Q: How does this starting minibinder sit on its target, a DUF6292 domain-containing protein from Amycolatopsis?

Target: MDIDDSTPQWRRLCHYVSEVAVAVGVGPEACCCSPDTRANAYIAVEHRIPRYAERDVALLWDEENGWAVAVETGCGEDLLVLHYLDGEITPAPDVVADFLDSVVLSTPAATPHPIG

Starting design: SMSEREIRREIVRLIKRNYSDSQFRVLMFLLSQNPRRLLRRLRSFGGDYGSDFYRRLIRLVRALI

Here is the predicted structure of the unmutated complex.
């Protein structure tokens, strides 16, 4: 809750992000919004992507690109965006949750050796 | 005499040792955005202000601003 609620639009965005956080199974302590630059948001989800099993997964949002699923190092210094959610910039929270689930299911674990 | 990279690494170590996994991840994201945002979030936490780790952490984050 590092958010400065100076405008109604900012409060509405932060509420929306919190609703998405709930839809993906985390609380407000796992997310933040940034009002001081171009609007963006971050949600620390608990999902794991089999191909990147040792990496944490995050949902990212910004006003130009909408939602994305990314993997990060354990320290959060580097983010690798895997997929952007096509369509609306601020879709319903359930749409974002379904998108995250689809990325998890569509990115299978790497198999050792036989598949090159 | 610490470089910015060394400062960032020590910040990461202190946060990882002293905050929950969810807090760590949010704080790392804020660090990547703007150290002033990280500072504001750290100062919003209750209960930690007198600890040696917290005082060191705040000093290090301020060094990035």
């Amino acid at each position: 809750m590092d958010i400065d609620d100076s405008t109604p639009q900012w409060r509405r965005l932060c509420h929306y992000v919190s609703e998405v956080a709930v839809a993906v199974g985390v609380g407000p302590e796992a997310c933040c919004c940034s009002p001081d630059t171009r609007a963006n948001a971050y949600i620390a989800v608990e999902h794991r992507i089999p191909r990147y099993a040792e990496r944490d997964v995050a949902l990212l949002w910004d006003e130009e690109n909408g939602w994305a699923v990314a993997v990060e190092t354990g320290c959060g210094e580097d983010l690798l965006v895997l997929h952007y959610l096509d369509g609306e910039i601020t879709p319903a929270p359930d749409v974002v949750a379904d998108f995250l689930d689809s990325v998890v299911l569509s990115t299978p674990a790497a198999t050792p050796h036989p598949i090159g | 005499s610490m470089s910015e990279r060394e400062i960032r690494r020590e910040i990461v170590r202190l946060i990882k040792r002293n905050y929950s996994d969810s807090q760590f991840r949010v704080l790392m994201f804020l660090l990547s955005q703007n150290p002033r945002r990280l500072l504001r979030r750290l100062r919003s936490f209750g209960g930690d202000y007198g600890s040696d780790f917290y005082r060191r952490l705040i000093r290090l984050v301020r060094a990035l601003i």

A: Mainly through helix 2. Binder Arg25 forms salt bridges with target Asp56 and Glu72, while binder Val26, Phe29 and Leu30 gather around target Cys32. The structures are computed rather than measured, and every verdict on binding is a prediction drawn from the modeled interface.

Q: What happens with L30K and R41E?

A: Binder Leu30 rests on target Cys32, and Arg41, in helix 3, grazes target Glu29, Cys31 and Cys32. The mutant scores below the start and has no reliable pose. Either new charge could be responsible.

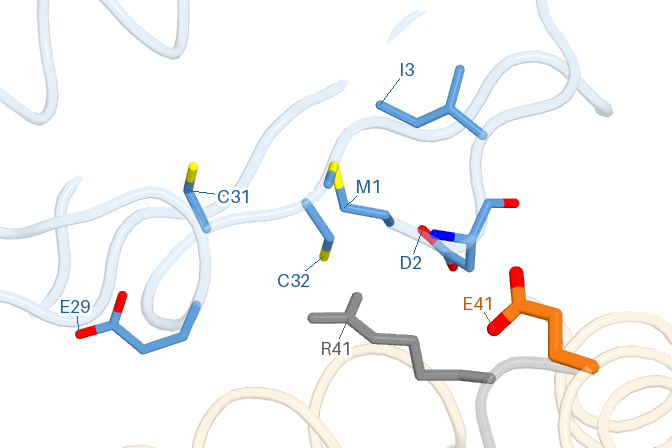
R41E overlaid on the earlier pose near target Glu29 and Cys31, with the old side chain gray, the new one orange and target residues blue. Here and below, any dashes link polar atoms that lie close in one sampled model; a bond that most other predictions lack is treated as absent in the text.

Q: And R41M alone?

A: This makes the same lightly touching arginine neutral. Predicted affinity falls, and the placement is uncertain. Positive charge near target Glu29 may matter despite the scant contact.

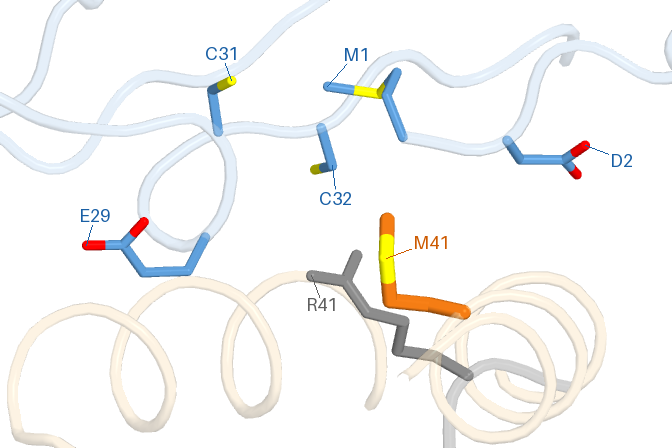
R41M near target Glu29, Cys31 and Cys32.

Q: What about S22A, F24Y, F29K and R41E?

A: In helix 2, Ser22 touches target Ala30, Phe24 has no steady partner, and Phe29 lies against target Cys32 and Tyr42. With Arg41 also replaced, the mutant comes out behind in the prediction, without a settled pose. Lost aromatic packing is one possible cause.

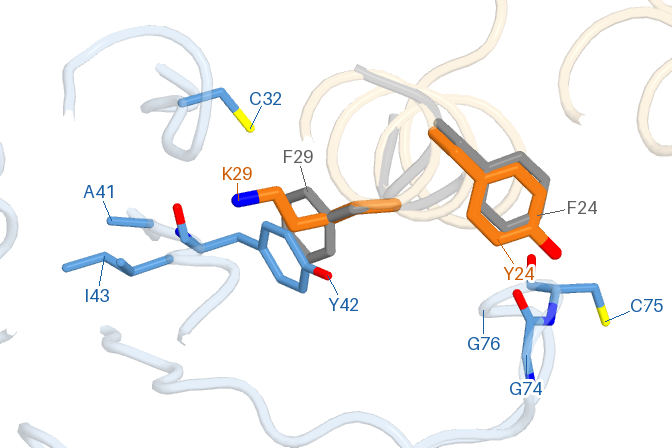
F29K and F24Y overlaid on the earlier pose, with target Cys32, Tyr42 and Cys75.

Q: What does R37W do?

A: Arg37, in helix 3, hydrogen-bonds to target Ser34 and the Cys33 backbone. The mutation is predicted to improve binding greatly, making this the incumbent, the best design so far and the base for further mutations. Trp37 lies against target Ser34, Pro35 and Asp36, hydrogen-bonding to the last, and binder Asn34 gains hydrogen bonds to target Ser34 and Asn40. The broad ring probably suits this proline-containing surface.

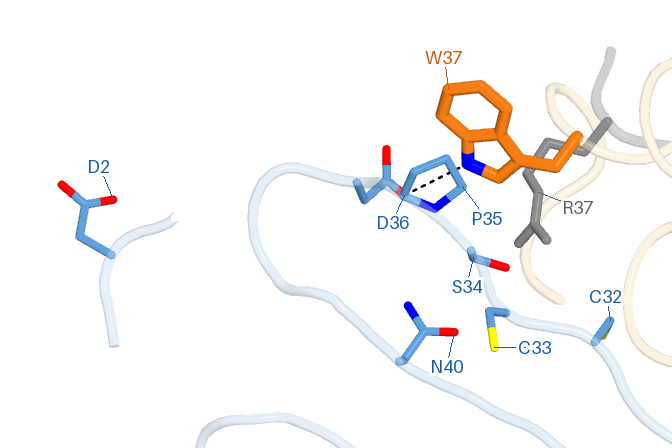
R37W beside target Ser34, Pro35 and Asp36.

Q: How about S20A, R25F, W37S and R40Q?

A: Binder Ser20, in a loop, skims target Glu29, and Arg40 has no steady contact, whereas Arg25 holds the salt bridges and Trp37 covers target Pro35. The mutant scores far below the incumbent, with no dependable pose. Removing those last two side chains is the likeliest cause, though neither is isolated.

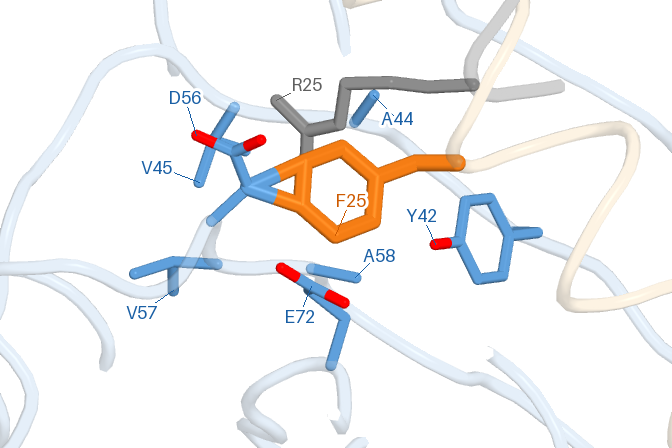
R25F among target Tyr42, Asp56 and Glu72.

Q: And R40K?

A: Arg40, in helix 3, has no lasting partner, and lysine keeps its charge. The swap is predicted to impair binding. Lys40 gains a salt bridge to target Asp5, but binder Asn34 loses its hydrogen bonds, perhaps a poor trade.

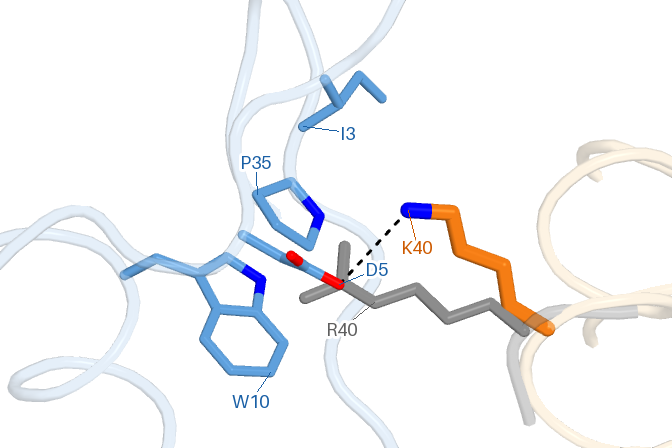
R40K near target Asp5, Trp10 and Pro35.

Q: What comes of V12A, M28R, F29L and F45W?

A: Binder Val12 now lacks steady contact. Met28 touches target Cys75, Phe29 meets target Cys32, Tyr42 and Leu79, and Phe45 rests on target Glu29. Predicted affinity falls sharply, and no clear pose emerges. Disturbing several packing residues together may explain it.

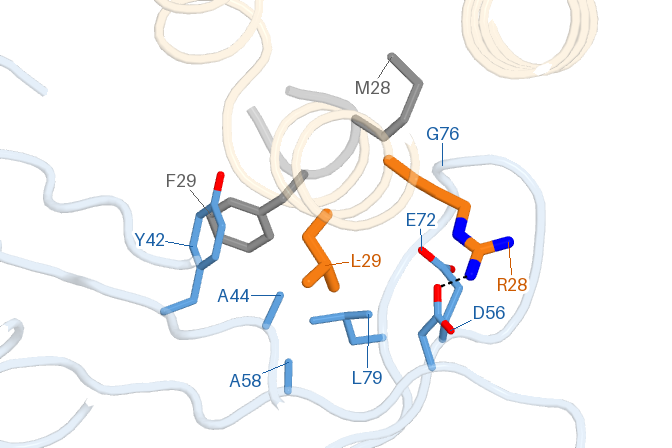
F29L and M28R with target Tyr42, Glu72 and Leu79.

Q: What about S32R?

A: Ser32, in helix 2, just reaches target loop residues Gly76 and Glu77. The mutant scores below the incumbent. Arg32 hydrogen-bonds to their backbone, but binder Asn34 and Trp37 lose bonds to target Asn40 and Asp36, respectively, which may outweigh the gain.

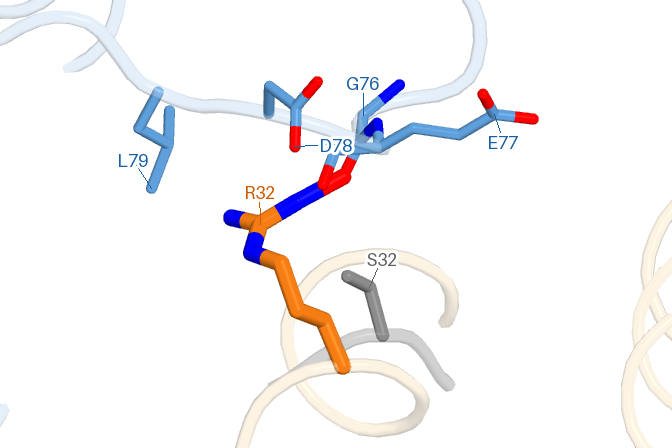
S32R beside target Gly76, Glu77 and Leu79.

Q: And V26A with Q33K?

A: Binder Val26 nestles against target Ala30, Cys31, Cys32 and Tyr42, while Gln33 brushes target Gly76 and Glu77. The pair comes out far behind in the prediction. Ala26 no longer reaches the cysteines, Lys33 makes only glancing contact, and binder Asn34 loses its hydrogen bonds. Either mutation could be at fault.

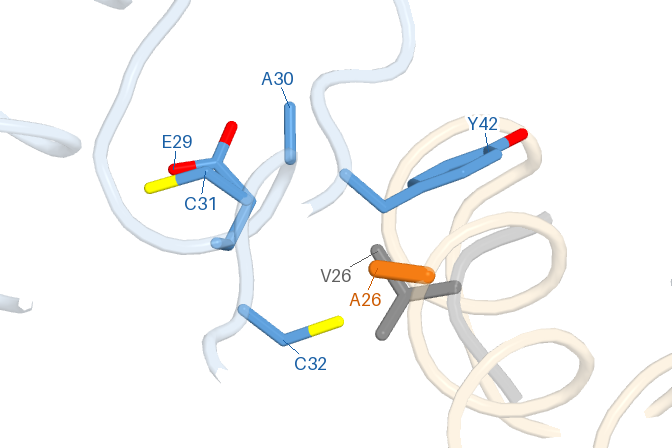
V26A with target Ala30, Cys31, Cys32 and Tyr42.

Q: How do V12S, F29W, L38A and R40K fare?

A: Of these binder residues, only Phe29 has steady contacts, with target Cys32, Tyr42 and Leu79. Predicted affinity is essentially unchanged, so the incumbent stays. Trp29 gives up target Leu79 but reaches target Ser34, Asn40 and Ala41, and Lys40 again pairs with target Asp5. Gains and losses may cancel.

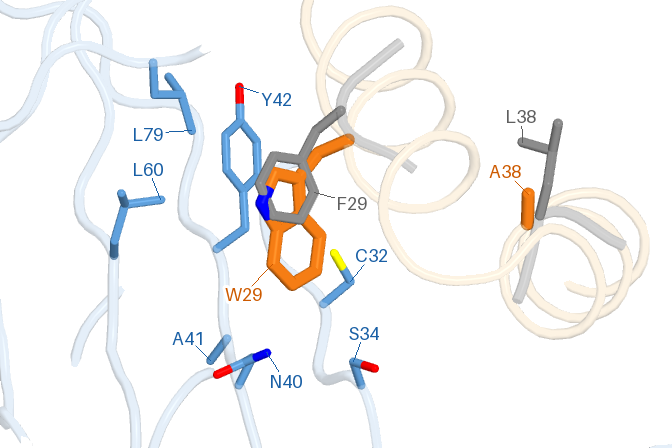
F29W and L38A with target Cys32, Asn40 and Tyr42.

Q: What about S22A, Q23R, F29W and S32R?

A: All lie in helix 2. Ser22 touches target Ala30, Gln23 meets target Glu29, Phe29 sits by target Tyr42, and Ser32 grazes the target's Glu77 loop. The mutant scores above the incumbent and replaces it. Ala22 and Arg23 keep the same partners, Trp29 spans target Ser34 and Asn40 through Tyr42, and Arg32 leans on target Glu77. Arginines beside glutamates plausibly help, but S32R alone scores lower, so the credit belongs to the combination.

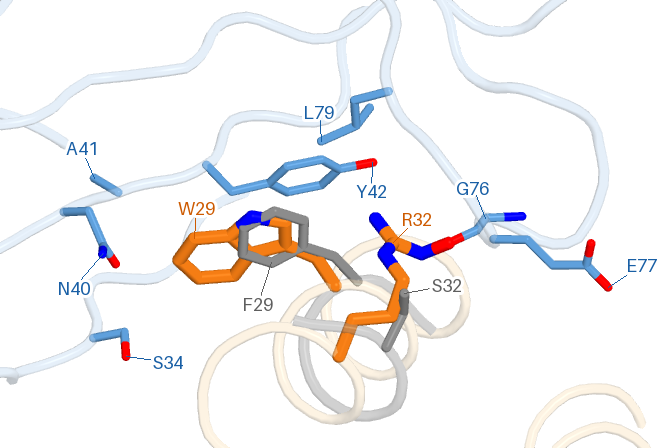
F29W and S32R with target Asn40, Tyr42 and Glu77.

Q: What follows from R25M and L30S?

A: Besides its salt bridges, binder Arg25 hydrogen-bonds to the backbone of target Val45 and Val57, while Leu30 covers target Cys32. The pair is predicted to impair binding severely, leaving no trustworthy pose. Both polar anchoring and nonpolar cover are probably lost.

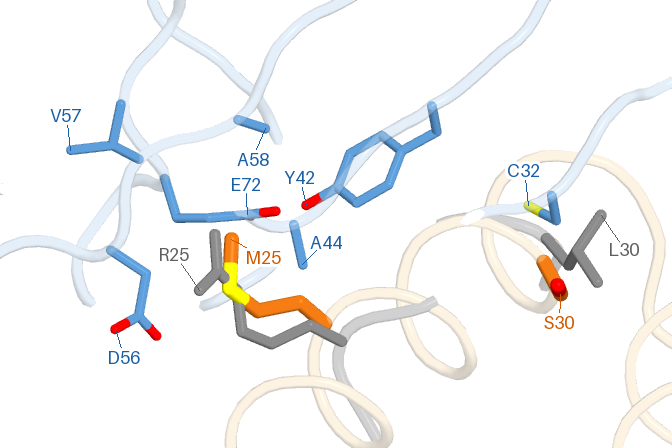
R25M and L30S with target Cys32, Asp56 and Glu72.

Q: And L30F with R40M?

A: Binder Leu30 sits on target Cys32, and Arg40 still lacks a steady partner. Predicted affinity falls steeply. Phe30 keeps the cysteine contact and Met40 skims target Asp5 and Pro35, but binder Gln33, Asn34 and Trp37 each lose contact with a partner. The bulkier ring may shift its neighbors, though losing Arg40 could also contribute.

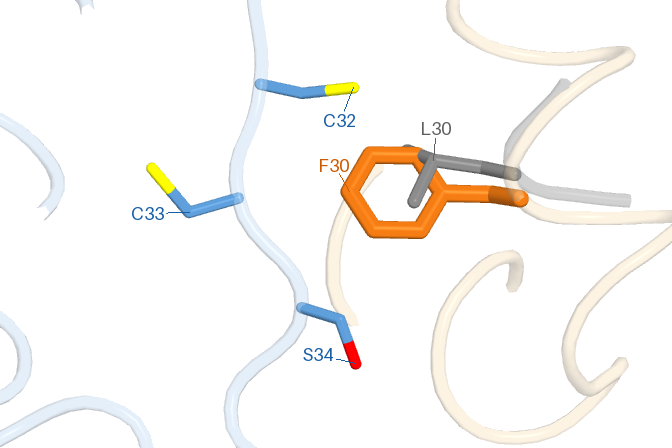
L30F beside target Cys32, Cys33 and Ser34.

Q: What does R25M do by itself?

A: Binder Arg25 lies against target Tyr42 and Ala44 while making its polar bonds. The mutant scores far below the incumbent and cannot be placed with confidence. This isolates Arg25: methionine is also long and flexible, so the missing charge and hydrogen-bond donors are the likely reason.

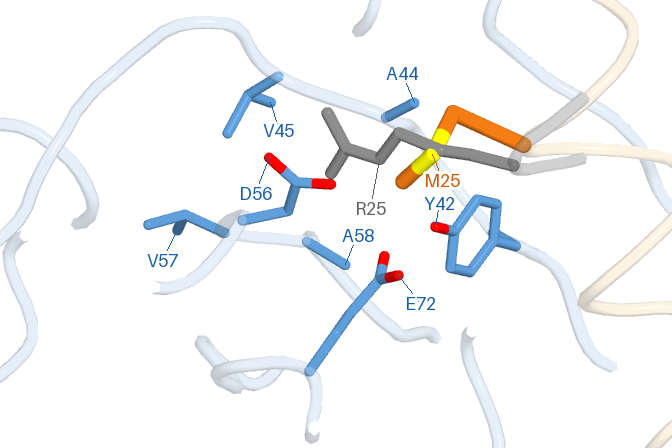
R25M overlaid on the earlier pose among target Val45, Asp56, Val57 and Glu72.

Q: How about M28F and R40N?

A: Binder Met28 now only grazes target Cys75, and Arg40 has no stable contact. The mutant comes out far behind in the prediction. Phe28 presses on target Cys75, Gly76 and Glu77, and Asn40 finds no partner, while binder Gln33 and Asn34 lose contacts. The added packing does not pay off, and the contacts hardly explain so large a drop.

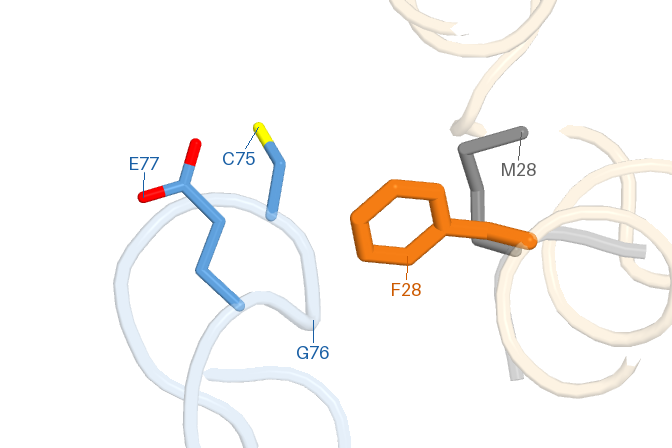
M28F beside target Cys75, Gly76 and Glu77.

Q: And D21R with V26A?

A: Asp21, in helix 2, has no steady contact, and Val26 touches target Ala30 through Cys32 and Tyr42. Predicted affinity rises, and this becomes the incumbent. Arg21 forms a salt bridge with target Asp56, despite the like charge of nearby target Arg48. Ala26 retains target Cys32 and Tyr42, binder Arg23 gains a bond to the target's Cys31 backbone, and Trp29 reaches target Cys32. Reversing the charge near target Asp56 plausibly helps, but neither mutation is isolated, and V26A fares very differently alongside Q33K.

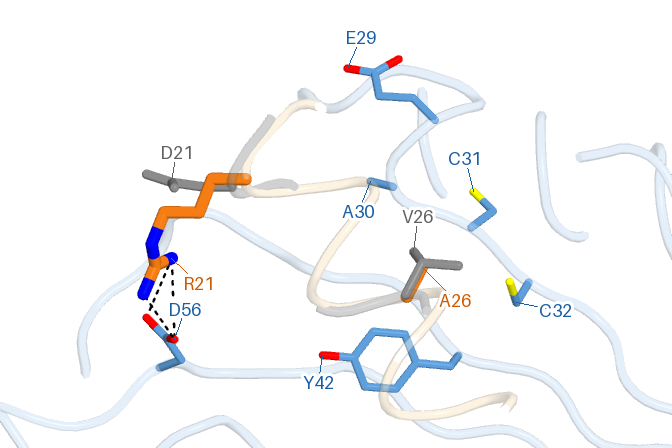
V26A and D21R with target Cys32, Tyr42 and Asp56.

Q: Which design is best overall?

A: The one carrying D21R, S22A, Q23R, V26A, F29W, S32R and R37W. It scores far above the start and has a confidently predicted interface.

Final design: SMSEREIRREIVRLIKRNYSRARFRALMWLLRQNPRWLLRRLRSFGGDYGSDFYRRLIRLVRALI

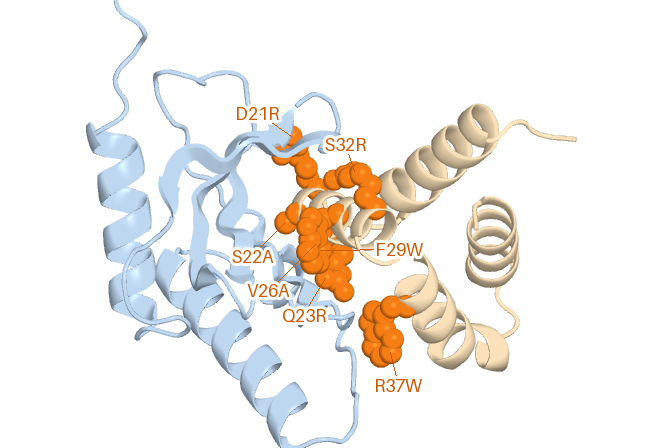
The final complex, with the target pale blue, the binder pale orange and side chains that differ from the start as orange spheres.

Q: What does this target want from a binder?

A: The predictions favor a helix anchored by Arg25, which engages target Asp56, Glu72 and nearby backbone, with Trp37 from the next helix against target Pro35. Single mutations support both choices. Combinations suggest a large aromatic at binder position 29 against target Tyr42, small side chains at 22 and 26, leucine at 30 over target Cys32, and arginines at 21, 23 and 32 facing target Asp56, Glu29 and Glu77.

They disfavor a nonpolar replacement for Arg25 and, less certainly, changes to Met28 or Leu30. They also favor keeping binder Arg40 and Arg41, where substitutions lower predicted affinity even though those side chains make little contact.